Biochemist: Our starting design is an antibody Fv against a Streptomyces acyl carrier protein.

Target: MTMIANIDDLRAQIAGALEVEPEEVADEAHFTEELDFDSLMLLEVATRVEKKYGIPVDDVLVSGAQSLAELHAFVVSKTADESAA

Starting Fv: VH: DVQLQESGPSLVKPSQTLSLTCSVTGDVDNIYFWSWIRKFPGNRLEYMGYVIYSGKTGYNPSLKSRISITRDTSKNQYYLDLNSVTTEDTATYYCANGHLSYWGQGTLVTVSA VL: DIVLTQSPATLSVTPGNSVSLSCRASQSIKRQLHWYQQKSHESPRLLIKAASTLMSGIPSRFSGSGSGTDFTLSINSVETEDFGMYFCQQGSEMPLTFGGGTKLEIK

Predicted complex (target, then binder):
């Protein structure tokens, strides 16, 4: 059973990857332009999402999400599809 | 609060496979992927590749026909195999975690006849 | 691959003086440039991430600046514990690459 994503849970995962406090990760902040993500940080976020929600790393990376809000929408979409099945 | 330690032989003959182990201790539940990096004589650093907890890998294209990175999550260990080594592979090998914030002590591997 | 060129190769300084180390990228890497210190017989230590963000536990005499292709690590009032190698690393595209290093040594 896939967990339903909570945006604050995703905020914590992103903050963990950046080694910052969750309050520093605004919903609309652009990963690479505002939060200074590099390619390993993006990989870690994708890996954390895979471990927590069961979404393959490649699907997360291909999603093209560039903010917490976009990542959350993607994860909710993927978990809603699996629940409907 | 995570420690990484490389282990393996310090001397390997040309044409053989160099095999190293990285052992991870401490807060292992917050570890999501592991990297190998090497430092050549003369202070040149090369990123070799990574493995994530699910076993998926990514390799430096310069090594991709010779390199294999695998892991055993039950032992908190991950492994480097580098095939067909030459003296040009003599280097200090480091394992590292995350975005290269935690590095092991490094282990010198000499490739010599 | 993105080439990072560090200069100077060696920098001799008397403790108490200030220095700047340069890293130049062969193409824009935005702010995705990281600085490491490696002292003799130690592993590299991450000092600064994303051009200018000082890592926890790193003395405030270290600072970083730059974006695009030109980056600088500054050390104000060098202390004897600062001598060693300094490397820059780009995280913009795979494979990740490092600069050739600057050796900071006592004058």
């Amino acid at each position: 059973m896939t967990m339903i994503a909570n945006i604050d849970d995703l905020r914590a995962q992103i903050a963990g990857a950046l080694e910052v406090e969750p309050e520093e990760v605004a919903d609309e902040a652009h990963f690479t332009e505002e939060l200074d993500f590099d390619s390993l940080m993006l990989l870690e976020v994708a890996t954390r999402v895979e471990k927590k929600y069961g979404i393959p790393v490649d699907d997360v990376l291909v999603s093209g999400a560039q903010s917490l809000a976009e990542l959350h929408a993607f994860v909710v979409s993927k978990t809603a599809d699996e629940s409907a099945a | 609060d995570v420690q990484l330690q490389e282990s393996g032989p310090s001397l390997v003959k040309p044409s053989q496979t160099l095999s190293l182990t990285c052992s991870v201790t401490g807060d292992v539940d917050n570890i999501y992927f592991w990297s190998w990096i090497r430092k050549f004589p003369g202070n040149r650093l090369e990123y070799m590749g990574y493995v994530i907890y699910s076993g998926k890998t990514g390799y430096n294209p310069s090594l991709k026909s010779r390199i294999s990175i695998t892991r055993d999550t039950s032992k908190n260990q991950y492994y480097l195999d580098l095939n067909s080594v030459t003296t040009e592979d003599t280097a200090t090998y480091y394992c590292a975690n995350g975005h290269l914030s935690y590095w092991g002590q490094g282990t010198l591997v000499t490739v010599s006849a | 691959d993105i080439v990072l060129t560090q200069s100077p190769a060696t920098l001799s300084v008397t403790p108490g003086n200030s220095v700047s180390l340069s890293c130049r990228a062969s193409q824009s890497i935005k702010r995705q440039l990281h600085w490491y210190q490696q002292k003799s017989h130690e592993s590299p230590r991450l000092l600064i991430k994303a051009a200018s963000t000082l890592m926890s536990g790193i003395p405030s005499r270290f600072s970083g600046s730059g974006s695009g292709t030109d980056f600088t690590l500054s050390i104000n009032s060098v202390e004897t514990e600062d001598f060693g190698m300094y490397f820059c690393q780009q995280g913009s595209e795979m494979p990740l690459t490092f600069g050739g290093g600057t050796k900071l040594e006592i004058k």

How does it sit?

Structural biologist: The heavy chain (HC) covers the target's helical face from Leu40 to Lys51, while the light chain (LC) meets Glu33 and the acidic loop around Asp36 and Asp38. Numbering is sequential along each chain, and residues without HC or LC are the target's. All structures and binding effects here are predictions, not experimental findings.

Biochemist: Is predicted binding preserved with HC H99R, in CDR-H3?

Structural biologist: Preserved and improved. Histidine hydrogen-bonds to Glu44 and the Ala17 backbone. Arginine keeps the backbone bond and forms salt bridges with Glu19 and Glu44, which probably outweighs having Arg48 nearby. This becomes the working design.

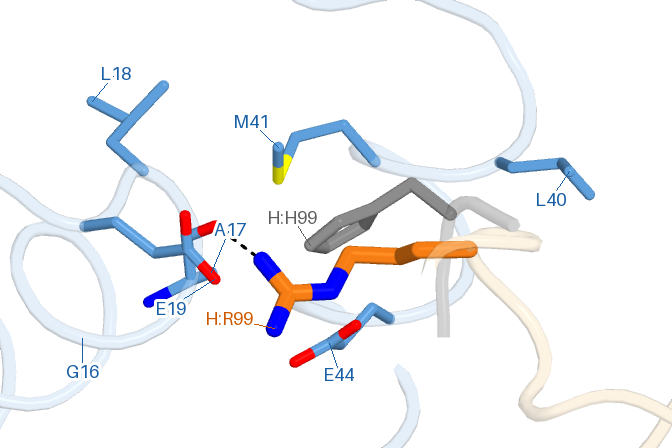
HC H99R near Ala17, Glu19 and Glu44, with old side chains gray, new ones orange and target residues blue. The close-ups each come from a single predicted structure, whose polar contacts are dashed; a bond that most other predictions lack is treated as absent in the text.

Biochemist: Does LC Q32N, in CDR-L1, improve the binder?

Structural biologist: It appears not; predicted binding holds steady. The shorter amide still touches Asp38 but lets go of Phe37, backbone hydrogen bond included. Glutamine stays.

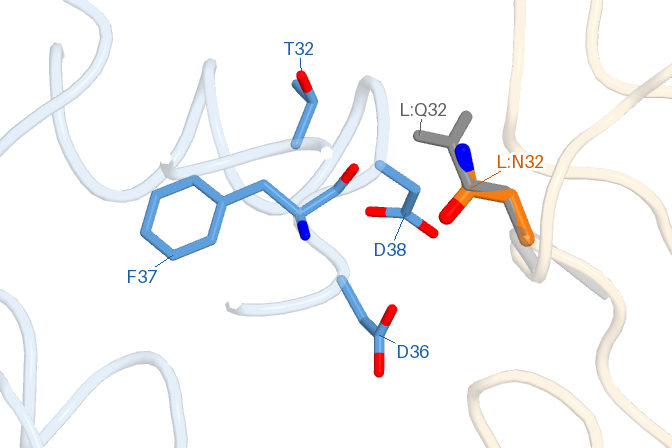
LC Q32N near Phe37 and Asp38.

Biochemist: Is HC Y32Q, in CDR-H1, predicted to bind more strongly or more weakly?

Structural biologist: Neither. Glutamine lies against Glu44, Thr47 and Arg48 as tyrosine does, and hydrogen-bonds to Lys51 instead of packing against it. The ring seems dispensable, though it stays.

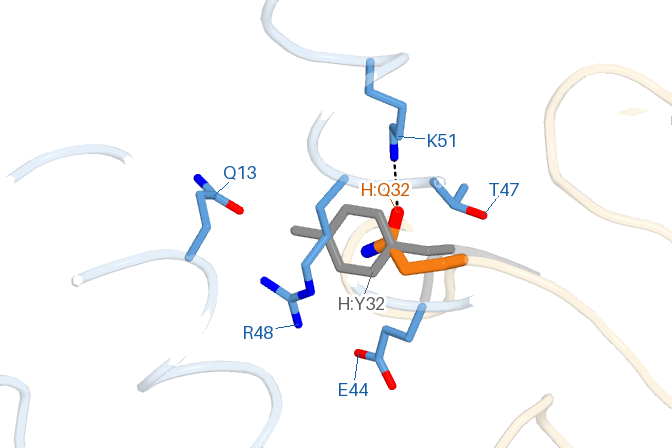
HC Y32Q near Glu44, Thr47, Arg48 and Lys51.

Biochemist: Does binding survive HC F33H/I52P?

Structural biologist: It's predicted to weaken, so both are dropped. In CDR-H1, histidine keeps phenylalanine's contacts with Leu40, Leu43 and Glu44 and bonds to the Leu40 backbone. In CDR-H2, proline loses isoleucine's contact with Val57. Polarity beside leucines or a constrained loop could be responsible.

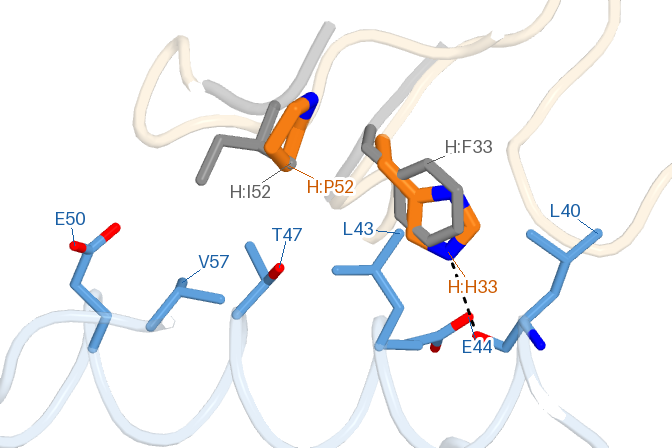
HC F33H/I52P near Leu40, Leu43 and Val57.

Biochemist: Is HC G98S with LC L96V an improvement?

Structural biologist: It appears so in the predictions, and both enter the working design. The CDR-H3 serine only grazes Leu40 and Glu44. In CDR-L3, valine keeps leucine's contact with Leu40, and LC Met94 now reaches Ser39 and Leu40. The fit may be snugger, but neither mutation can be credited alone.

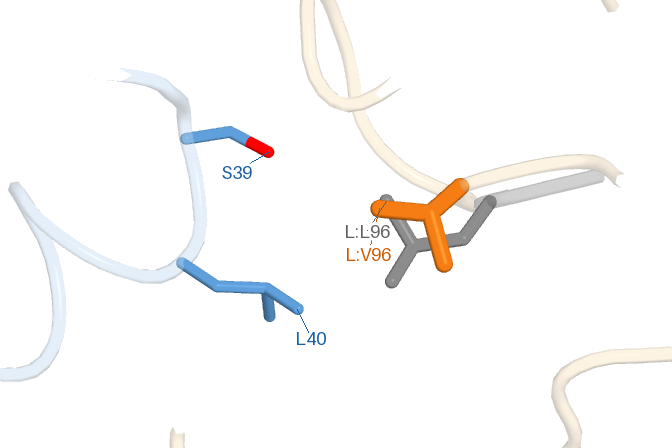
LC L96V near Ser39 and Leu40.

Biochemist: Stronger or weaker with HC R99K?

Structural biologist: Equivalent, as modelled. Lysine keeps the Glu44 salt bridge but merely rests against Ala17 and Glu19, suggesting that charge matters more than arginine's particular bonds. Arginine remains for now.

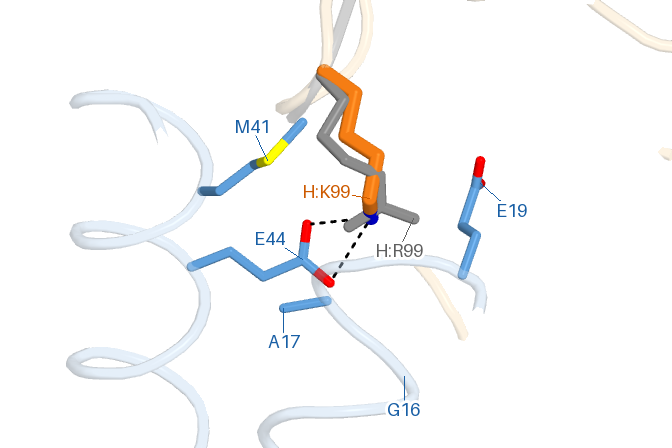
HC R99K near Ala17, Glu19 and Glu44.

Biochemist: Is binding preserved with LC G91A, in CDR-L3?

Structural biologist: Essentially, the predictions say. Backbone bonding to Ser39 persists, joined by LC Ser92, and the new methyl touches Asp38 and Leu40. The extra contact brings no clear gain, so it isn't adopted.

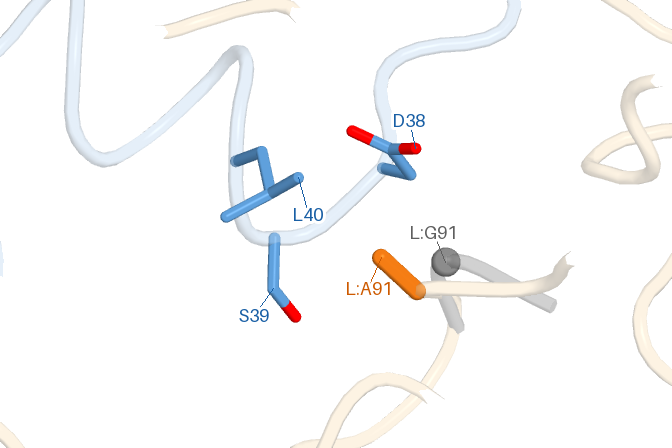
LC G91A near Asp38, Ser39 and Leu40.

Biochemist: Does HC F33I/Y53I/L100G with LC K30A help?

Structural biologist: Apparently not; computed binding is about the same. HC positions 33 and 100 release Leu40, HC 53 loses its bond to the Lys51 backbone, and LC 30 its Glu33 salt bridge. HC Tyr47 and HC Ser98 now pack against Leu40, perhaps compensating. None is kept.

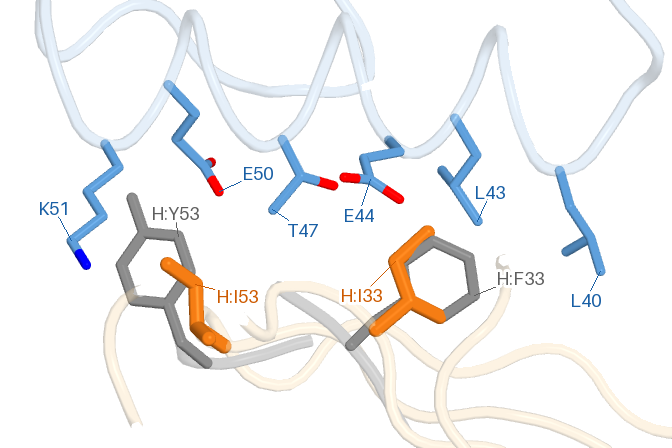
HC F33I/Y53I near Leu40, Leu43, Thr47 and Lys51.

Biochemist: Which describes HC R99K with LC Q32N, stronger or weaker?

Structural biologist: Neither, by prediction. As they do separately, lysine holds Glu44 while giving up the Glu19 salt bridge, and asparagine holds Asp38 while releasing Phe37. The working design stands.

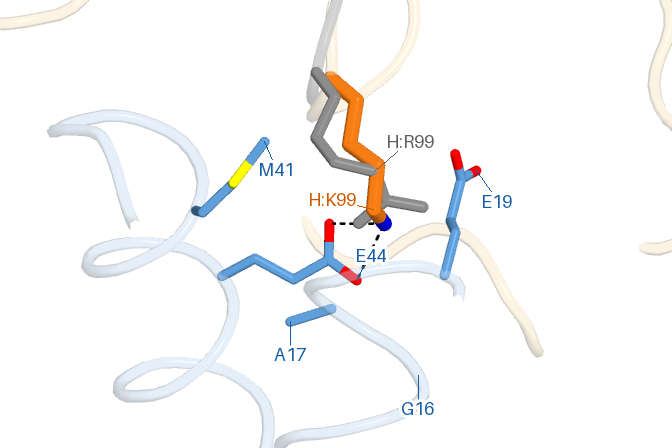
HC R99K near Ala17, Glu19 and Glu44.

Biochemist: Is binding maintained with HC I52T/R99K and LC Q32N/G91A?

Structural biologist: Maintained and improved, as predicted, so all four carry forward. Lysine and alanine make the contacts seen before, while asparagine now reaches the Phe37 backbone. Threonine leaves Val57 and just brushes Thr47. It is the only new mutation, but is never tried alone, and the contacts don't readily explain the gain.

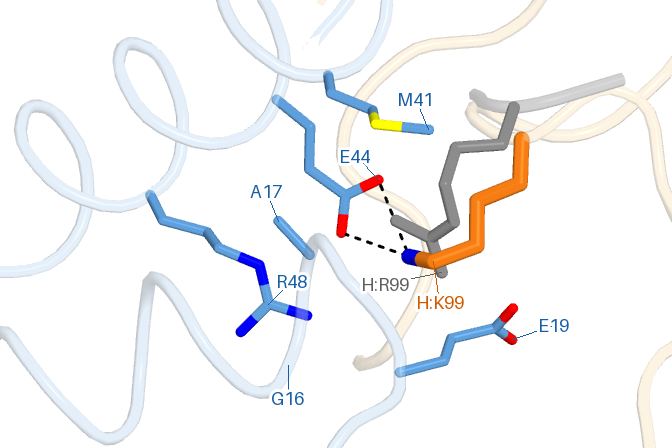
HC R99K near Glu19, Glu44 and Arg48.

Biochemist: Is the binder improved by HC Y50L/S98G with LC K30Q/S92I?

Structural biologist: It appears not; predicted binding worsens, and they're discarded. Leucine still meets Leu43, isoleucine keeps the backbone bond to Ser39, and glycine no longer grazes Glu44. Glutamine forfeits the Glu33 salt bridge, but an earlier mutant tolerates that loss, so the cause is uncertain.

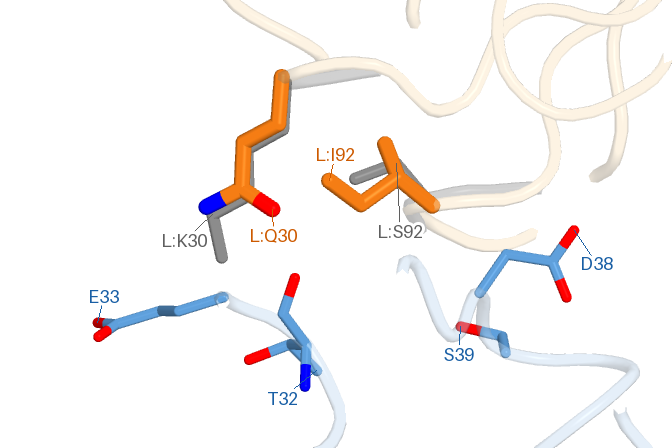
LC K30Q/S92I near Thr32, Glu33 and Ser39.

Biochemist: Stronger or weaker with HC Y50R/S54V, in CDR-H2?

Structural biologist: Much weaker in the model, so neither stays. Arginine puts a charge against hydrophobic Leu43, where tyrosine packed. Valine touches Glu50 but cannot replace serine's hydrogen bond to it, and HC Tyr32 slips off Lys51. Either mismatch could be costly.

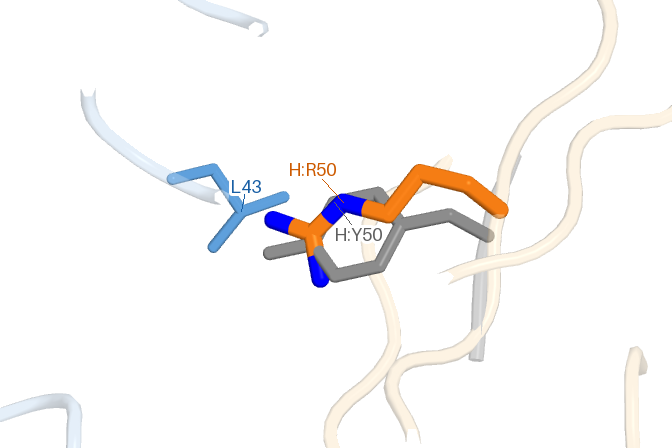
HC Y50R beside Leu43.

Biochemist: Is binding preserved with HC D29E and LC A91G?

Structural biologist: Yes, essentially, as computed. Either CDR-H1 acid only skims Lys51. Glycine gives up the methyl's packing and LC Ser92 loses its bond, but position 91 still holds Ser39 through its backbone. The working design is unchanged.

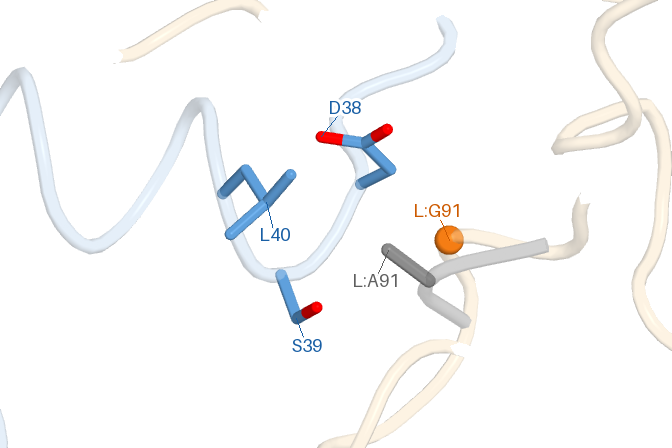
LC A91G near Asp38, Ser39 and Leu40.

Biochemist: Any improvement from HC Y53E with LC E93K?

Structural biologist: None is predicted; binding stays level. In CDR-H2, glutamate trades tyrosine's packing on Thr47 and Lys51, and its backbone bond, for a Lys51 salt bridge, plausibly an even exchange. LC 93 hardly reaches Ser39 with either charge. Neither is retained.

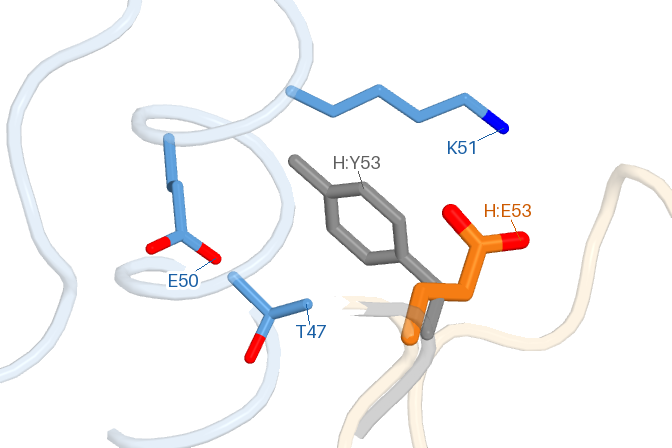
HC Y53E near Thr47 and Lys51.

Biochemist: Is HC K99I/L100Y with LC K30Y/M94L stronger or weaker?

Structural biologist: Predicted weaker. HC Tyr100 adds a hydrogen bond to Asp38, but the salt bridges from HC 99 to Glu44, LC 30 to Glu33 and LC Lys49 to Glu19 disappear, and LC 94 leaves Leu40. Losing charge pairing on this acidic surface is a likely cause, though no mutation is isolated.

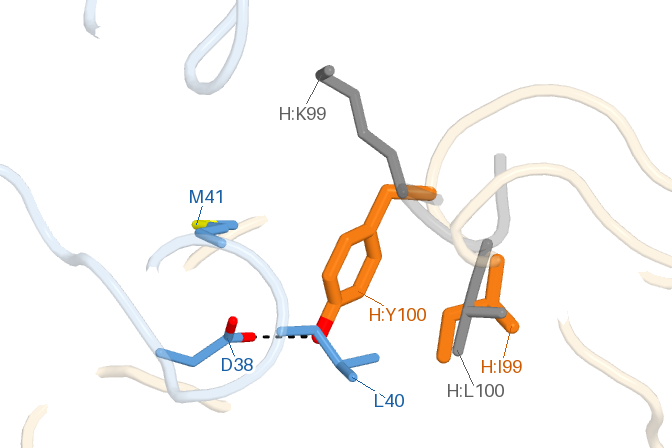
HC K99I/L100Y near Asp38, Leu40 and Met41, with the old binder laid onto the new pose.

Biochemist: Which design comes out best?

Structural biologist: The one carrying HC I52T/G98S/H99K and LC Q32N/G91A/L96V, predicted to bind far better than the start, with a confidently modelled interface.

Final Fv: VH: DVQLQESGPSLVKPSQTLSLTCSVTGDVDNIYFWSWIRKFPGNRLEYMGYVTYSGKTGYNPSLKSRISITRDTSKNQYYLDLNSVTTEDTATYYCANSKLSYWGQGTLVTVSA VL: DIVLTQSPATLSVTPGNSVSLSCRASQSIKRNLHWYQQKSHESPRLLIKAASTLMSGIPSRFSGSGSGTDFTLSINSVETEDFGMYFCQQASEMPVTFGGGTKLEIK

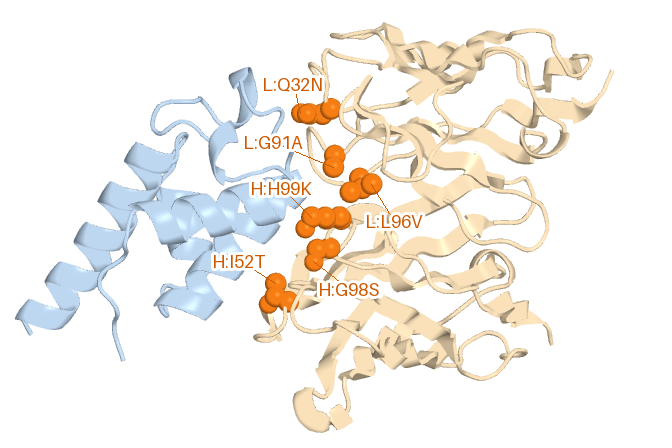
The final complex, target pale blue and binder pale orange, with side chains that differ from the start as orange spheres.

Biochemist: What does this target want from a binder?

Structural biologist: The predictions favor hydrophobic cover for Leu40 and Leu43, supplied here by HC Phe33, HC Tyr50, HC Leu100, LC Met94 and LC Val96, with positive charges around it. Arginine or lysine suits HC 99, facing Glu44, while LC Arg31, LC Lys49 and HC Lys56 pair with Asp36, Glu19 and Asp58. Hydrogen bonds complete the fit: HC Ser54 to Glu50, LC His34 to Asp38, and the backbone of a small LC 91 to Ser39. HC 32 and HC 53 tolerate nonaromatic replacements.

Judging from combined mutations, the predictions argue against charged or more polar groups beside Leu43, proline at HC 52, losing the HC 54 hydroxyl, and removing several salt bridges at once.